Engineer: The target is thymidine kinase from Mycoplasmatota: MRWKYDIGSLEVITGPMFAGKSNEIIRILNVNQIAGFKPLSFKPDFDTRWSVNHIVSRTGSKMETINLKDPKDIWNHIKKDTQVIAFDEVHFFDMSIVAEIQKLIEKKYKVIVSGLDMDYLGKPFEVVSQLCCLADKIKKLKAVCMNCHGVANMTYRKVDNNERNLLGDSEYEARCRNCHKLR

The starting minibinder is: GKEEVYELLEQLRNGADLEDIAKRIKKIMKEIGDDDTAENIAIRMLIVEFADEYDDETGEELLKLLKQ

In silico complex, binder last:
Amino acid sequence: MRWKYDIGSLEVITGPMFAGKSNEIIRILNVNQIAGFKPLSFKPDFDTRWSVNHIVSRTGSKMETINLKDPKDIWNHIKKDTQVIAFDEVHFFDMSIVAEIQKLIEKKYKVIVSGLDMDYLGKPFEVVSQLCCLADKIKKLKAVCMNCHGVANMTYRKVDNNERNLLGDSEYEARCRNCHKLR
Amino acid sequence: GKEEVYELLEQLRNGADLEDIAKRIKKIMKEIGDDDTAENIAIRMLIVEFADEYDDETGEELLKLLKQ
């Protein structure tokens, strides 16, 4: 495999909840910081009362980030020396984020995103599906199935709620395909 | 330049000594100029890509050695 030239790029870090996506994006961004780059990082604005200015992994690792409502506002934060741009929880953004990320790639930025590939029903998140088509690299992470302790690729919702985007942590667990079907 | 560093990273992937490779890359980067030159920026990005694709611990250690 050959190294990339000075062109834009997209890496997608995806997989179910509890697969370590936030830890992996933090790890990659830390290597960029060691190299002397300052990543510009974004996550969806969930309209909470708290301003959370970090990507936080389940192991407690964290990285500064900007809460973003409108994908077009990305351009207000880009500086002359910006080279690396990251998006966490990308599946929650409006579909217009895909067009903005494509523009970033065309302008030769290194773009790194993390997000869920599928919802709790196993249906693809369209933002992540489209970004995987554009990506130069895809890391599809796995979790541990909470029922059988095997390799898990599915997000299972433990509560009786039919909202697609129910925010939570304890409401969910990772499961393999076989155990995902169980109640 | 950047092509020389690419070849040195290939040698590192194939088992070359990390400290020797770091010394050789550091010399290349000093001959190019300041850390803010476009070519030295591209070299550091190339090492970041090496870390991400092959071995992040080796890539991180290489970056740290280049700062000494």

All structures and binding effects here come from computed predictions, not laboratory measurements.

What happens with binder changes L46->K and E53->R?

Analyst: Together they are predicted to be harmful. Both add positive charge to helix 3, but neither the start nor this variant has a reliable placement on the target, so contacts cannot explain the loss.

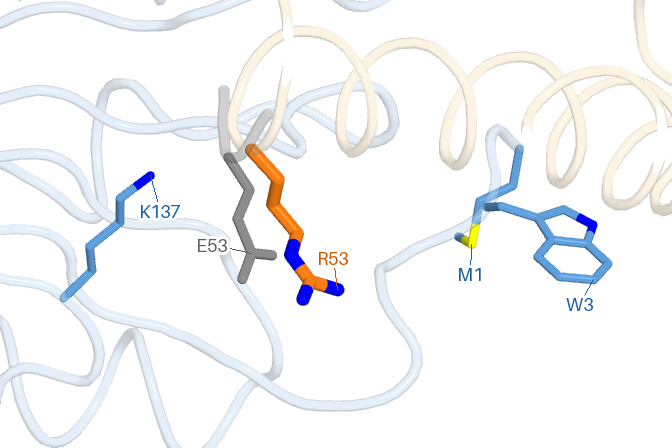
Binder change E53->R is shown with target M1, W3 and K137, with the old side chain gray, the new one orange and target residues blue. These views use one predicted model apiece and draw its polar contacts as dashes; some don't hold up in repeat predictions, and the text doesn't count them.

Engineer: And L63->K, in helix 4?

Analyst: That is predicted to be harmful too, so the start remains the running best. A hydrophobic side chain becomes charged, but there is still no dependable pose to interpret.

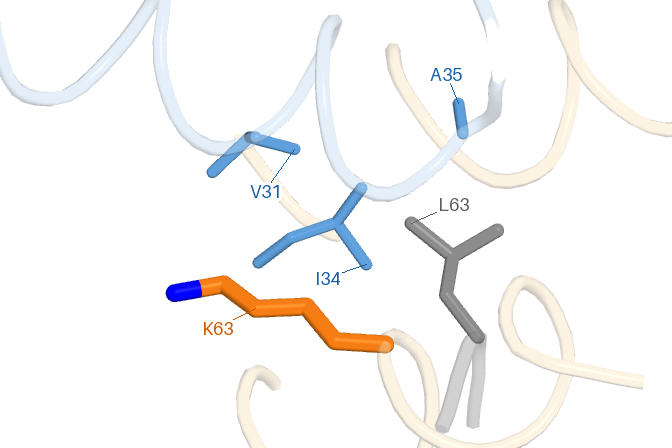
Binder change L63->K is shown with target V31, I34 and A35.

Engineer: What about K2->R in helix 1 with D56->E in helix 4?

Analyst: The pair is predicted to be helpful, and both carry forward. The binder now has a defined pose: its R2 forms a salt bridge with target D6, while its E56 lies against target R27 and pairs with that charge. Both changes keep their charge and may improve reach, though this variant cannot apportion the credit.

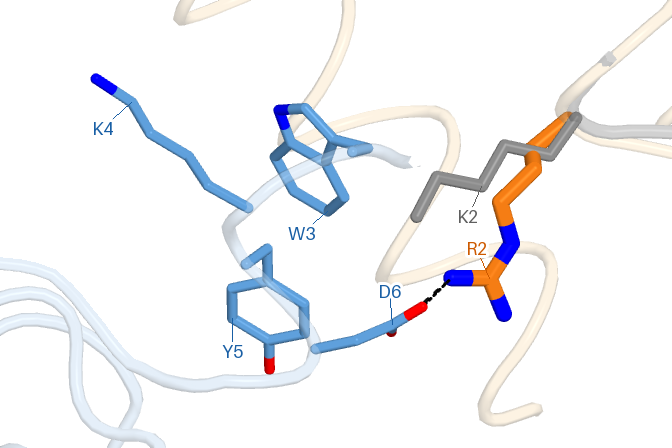
Binder change K2->R is shown with target W3, K4, Y5 and D6.

Engineer: How does L63->V compare with that running best?

Analyst: It is predicted to be very harmful. Binder L63 rests against target I34 and A35, and with valine the pose becomes uncertain. Since lysine also loses here, the position probably needs both leucine's length and its nonpolar character.

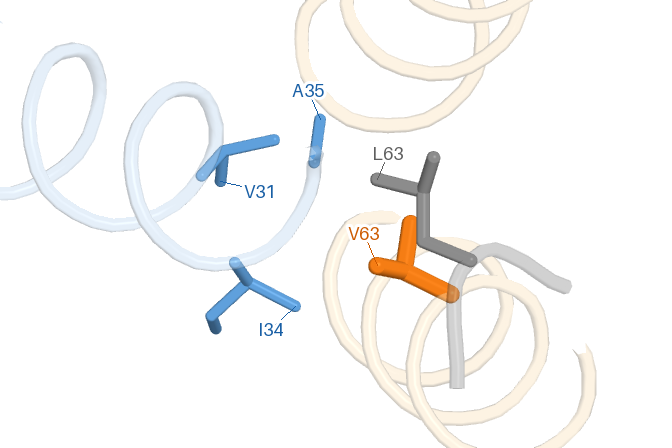
Binder change L63->V is shown with target V31, I34 and A35.

Engineer: What does V48->R do in helix 3?

Analyst: The predicted effect is strongly harmful. Binder V48 nestles against target V31 and N32, whereas the arginine variant has no reliable placement. A long, charged side chain likely fits poorly where a compact hydrophobic one sits.

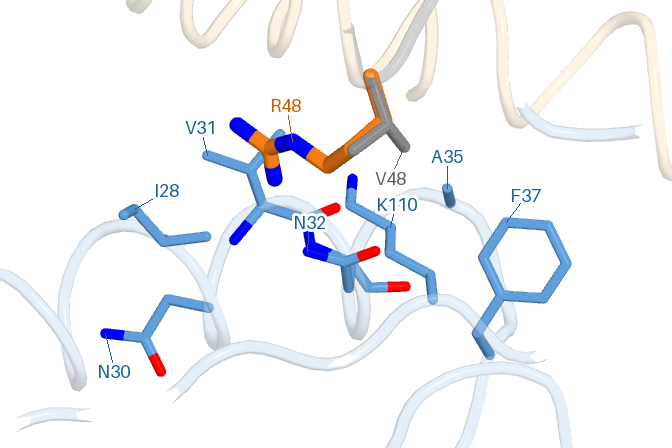
Binder change V48->R, laid onto the earlier design's pose, is shown with target I28, V31, N32 and A35.

Engineer: And A42->E, in the same helix?

Analyst: It comes out as harmful in the prediction. Binder A42 has no consistent target contact, yet glutamate leaves the pose unresolved. No lost contact accounts for this; perhaps the added size or charge is unwelcome.

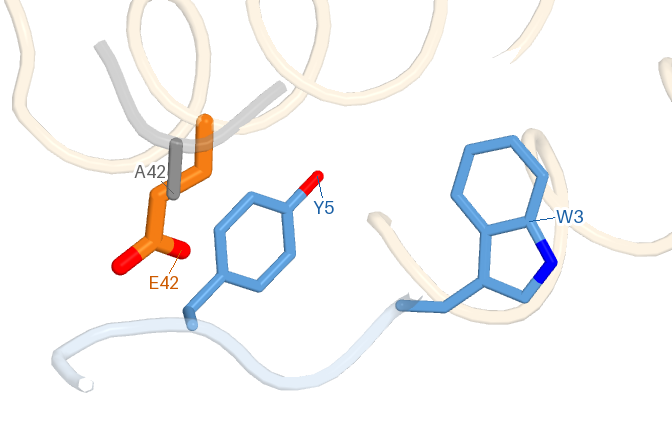
Binder change A42->E is shown with target W3 and Y5.

Engineer: What about M45->Y, a turn further along?

Analyst: That change is predicted to be harmful. Binder M45 fits against target Y5, F37 and K110, and with tyrosine the placement becomes doubtful. Flexible methionine may follow this surface better than a rigid ring can.

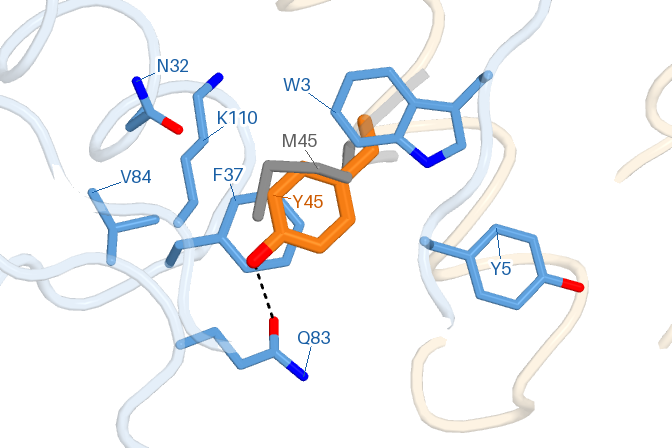
Binder change M45->Y is shown with target Y5, F37 and K110.

Engineer: How does D52->N fare in helix 3?

Analyst: The prediction is that it is harmful. Binder D52 forms salt bridges with target R27, K137 and K139, despite lying near the target's acidic E11 and E24. Asparagine is similar in size but neutral, and gives no trustworthy pose, suggesting that attraction outweighs repulsion here.

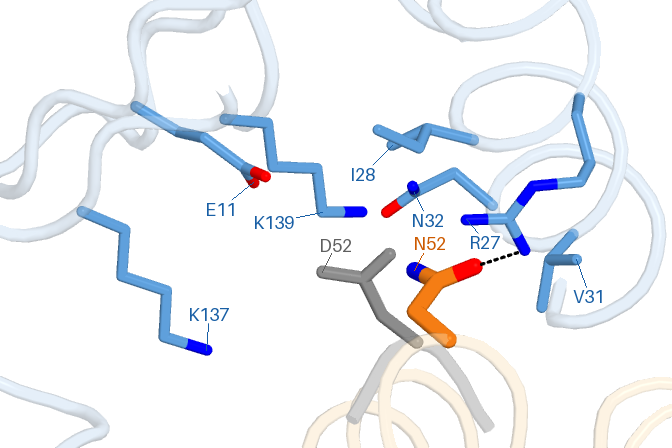
Binder change D52->N is shown with target E11, R27, K137 and K139.

Engineer: Suppose E49->L and D52->W come together?

Analyst: They are predicted to be very harmful. Binder E49 only grazes target K4, while D52 holds those salt bridges. With both helix 3 acids made hydrophobic, the pose is uncertain. Lost charge or added bulk could matter, and neither change can be blamed alone.

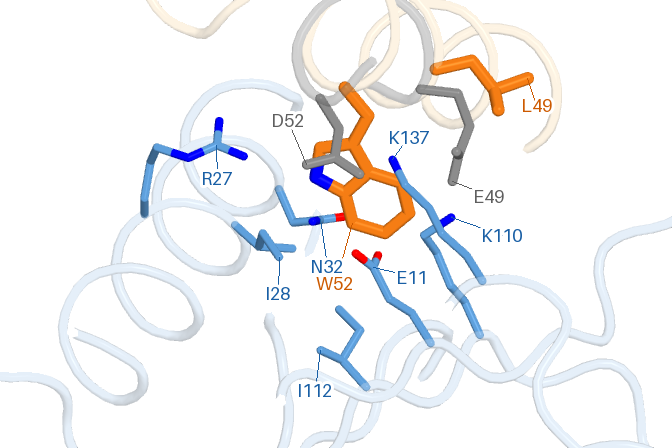
Binder changes D52->W and E49->L are shown with target R27, I28, K110 and K137.

Engineer: What about I41->V, earlier in helix 3?

Analyst: It is predicted to be harmless, about level with the running best, which keeps isoleucine. Binder I41 touches target Y5 and F37, and the smaller valine retains only F37. That Y5 contact therefore seems dispensable.

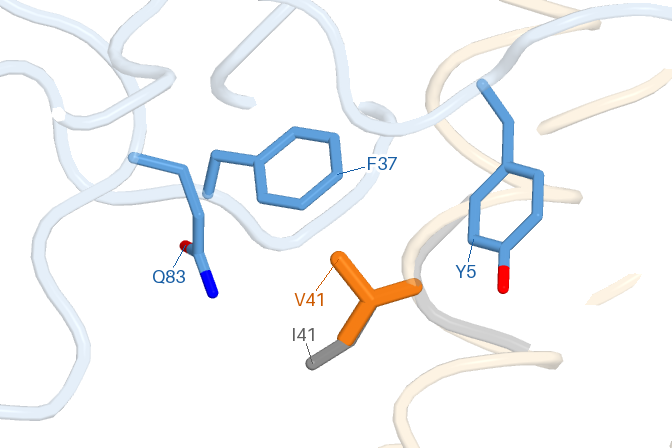
Binder change I41->V is shown with target Y5, F37 and Q83.

Engineer: And D35->S, in a binder loop?

Analyst: This is predicted to be very helpful, and it joins the running best. Neither aspartate nor serine touches the target consistently, so contacts do not explain the gain. An effect on the loop's shape or local charge is possible.

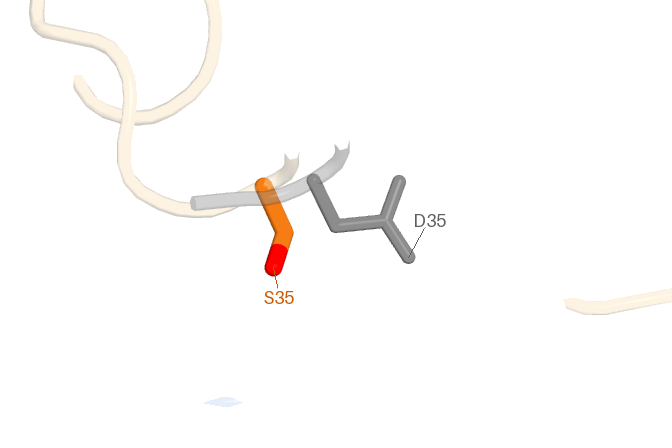
Binder change D35->S is shown with no target residue near enough to draw.

Engineer: What does R44->W do in helix 3?

Analyst: A strongly harmful effect is predicted. Binder R44 donates a hydrogen bond to the backbone of target A35 and lies against A35 and F37. Tryptophan leaves the placement unsettled, probably because its ring cannot reproduce arginine's reach and bonding geometry.

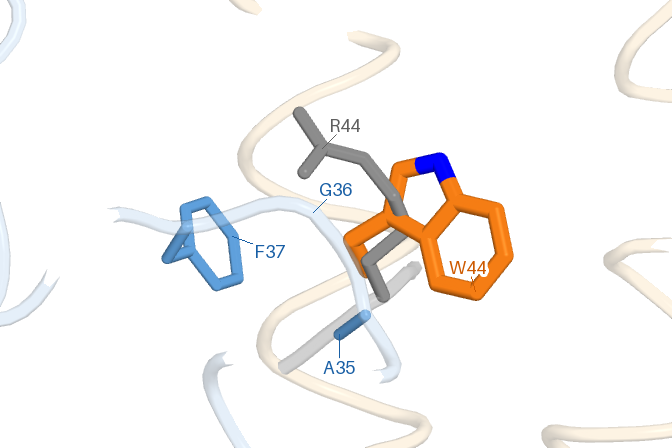
Binder change R44->W is shown with target A35, G36 and F37.

Engineer: How about M45->E with E56->D?

Analyst: That combination is predicted to be very harmful. Beforehand, binder M45 meets target Y5, F37 and K110, and binder E56 pairs with target R27; afterwards no pose is dependable. Placing charge against aromatic rings may be costly, but the two effects are mixed here.

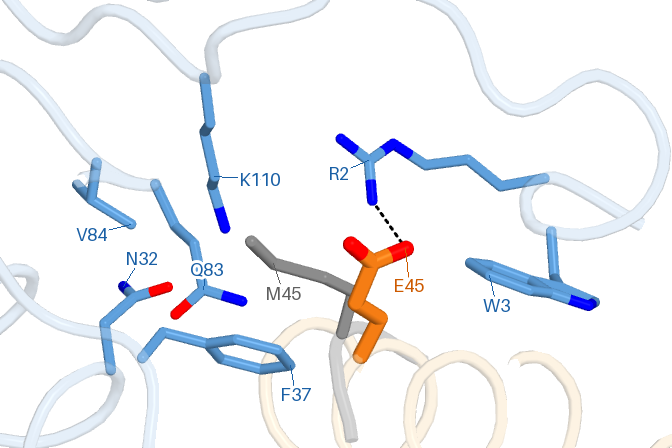
Binder change M45->E is shown with target F37, V84 and K110.

Engineer: And E56->D alone?

Analyst: By itself it is predicted to be harmful. Aspartate keeps both the contact and the salt bridge with target R27, so glutamate's advantage may be better geometry from its extra carbon. The loss is smaller than the pair's, which suggests M45->E adds damage of its own.

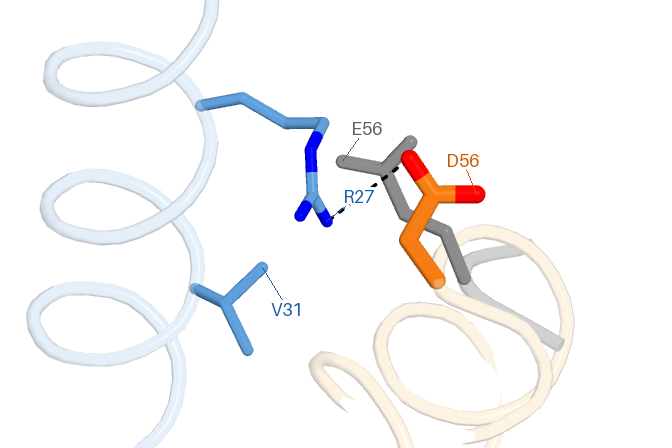
Binder change E56->D is shown with target R27 and V31.

Engineer: What happens with E53->G in helix 3?

Analyst: It is predicted to be very harmful. Binder E53 lies along target K137 in a salt bridge, whereas glycine hardly reaches it. Binder A42 gains contact with target Y5, and binder E49 bridges to target K110, without compensating. As with the earlier arginine, losing the acid may matter, and glycine may also loosen the helix.

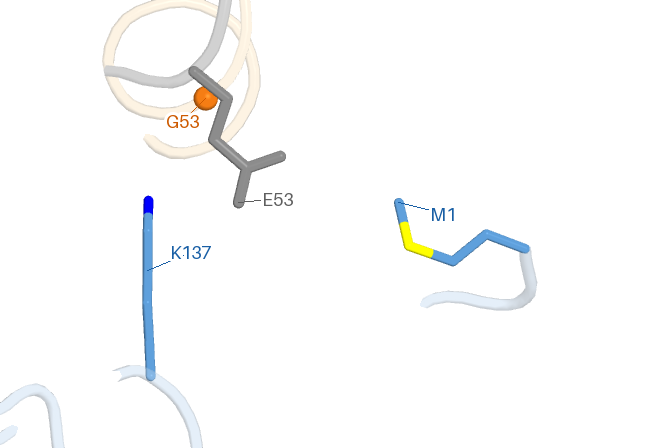
Binder change E53->G is shown with target M1 and K137.

Engineer: And E60->V, in helix 4?

Analyst: The predicted effect is very helpful, and valine enters the running best. Both side chains sit against target V31 and I34, a hydrophobic patch that probably suits valine better than a charged group. Binder E56 also gains contact with target V31, while binder K64 loses target I34.

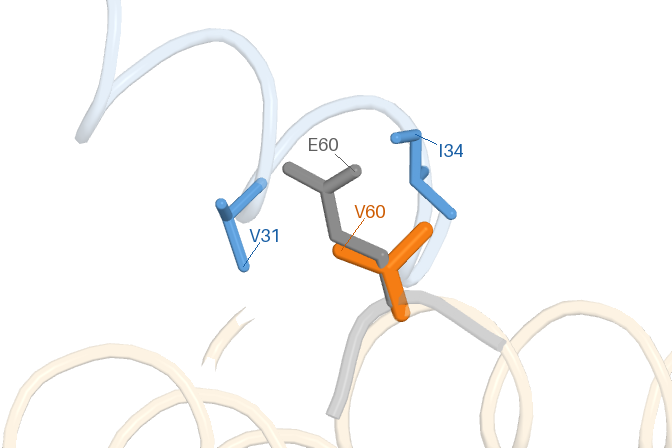
Binder change E60->V is shown with target V31 and I34.

Engineer: What about A38->G with D52->F, both in helix 3?

Analyst: Together they are predicted to be harmful. Binder A38 has no steady partner, and glycine just brushes target Y5. Binder D52 by now only skims target R27, I28 and K110, so its earlier salt bridges cannot explain this loss. Phenylalanine presses against target R27, I28 and V31, but binder V48 loses target N32 and binder E56 loses target V31. The ring may displace its neighbours, or glycine may weaken the helix.

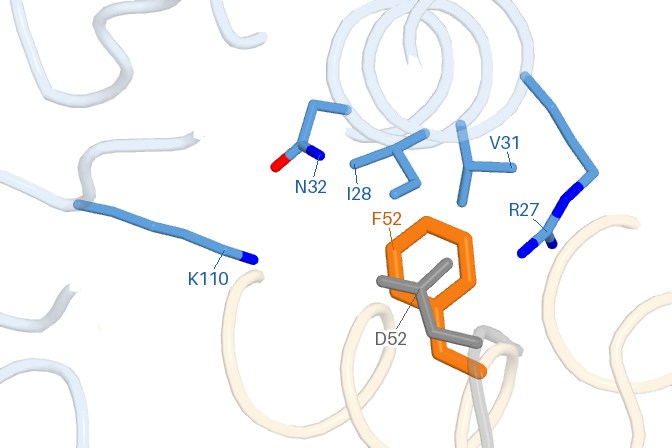
Binder change D52->F is shown with target R27, I28, V31 and N32.

Engineer: How do E3->W in helix 1 and R44->I fare?

Analyst: They are predicted to be very harmful. Binder E3 only grazes target K4, and its replacement reaches target M1 and W3. Isoleucine touches target A35 and F37 but cannot make arginine's hydrogen bond to the A35 backbone. Binder E53 gains packing against target K137, while binder V48 and V60 lose target N32 and V31, respectively. The missing hydrogen bond would fit the R44->W result, though neither change is isolated.

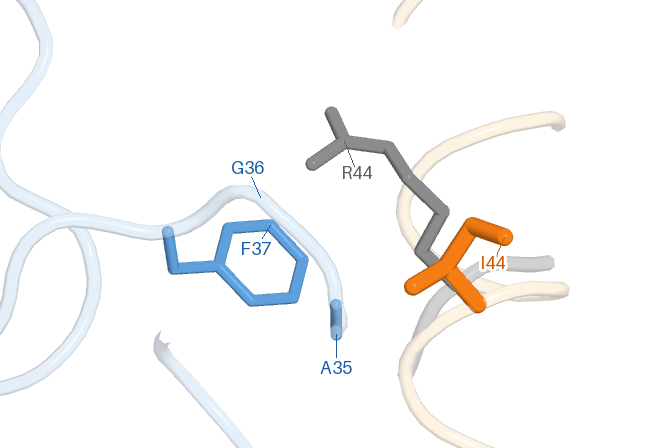
Binder change R44->I is shown with target A35, G36 and F37.

Engineer: Which design is best overall?

Analyst: The one carrying K2->R, D35->S, D56->E and E60->V. It is predicted to be far better than the start, with a confidently modelled interface: GREEVYELLEQLRNGADLEDIAKRIKKIMKEIGDSDTAENIAIRMLIVEFADEYDEETGVELLKLLKQ

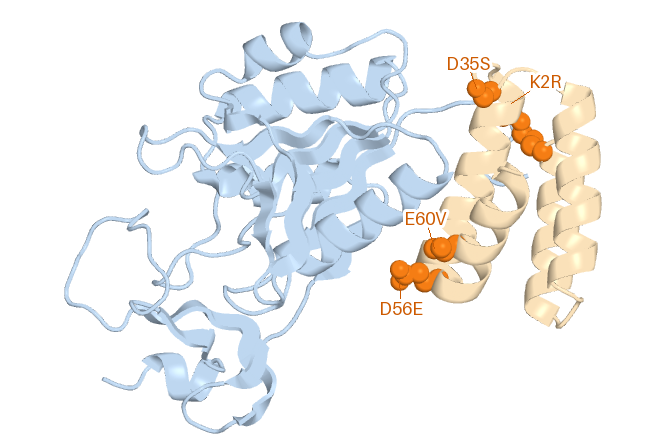
The whole final complex shows the target in pale blue and the binder in pale orange, with side chains that differ from the start as orange spheres.

Engineer: What does this target want from a binder?

Analyst: The predictions favor nonpolar side chains from helices 3 and 4 over target V31, I34, A35 and F37: valine at binder positions 48 and 60, leucine at 63, methionine at 45, and isoleucine or valine at 41. Binder Y6 and L46 also cover target W3.

Around that patch they favor complementary charges, with binder R2 facing target D6, binder E53 facing target K137, and binder E56 facing target R27. Binder R44 and K67 hydrogen-bond to the target backbone at A35 and I34, respectively. Serine at binder position 35 and aspartate at 52 are also preferred, though the final contacts do not show why.

They disfavor charge at binder positions 42, 45, 48, 60 and 63, aromatic rings at 44 and 45, and shorter side chains at 53, 56 and 63.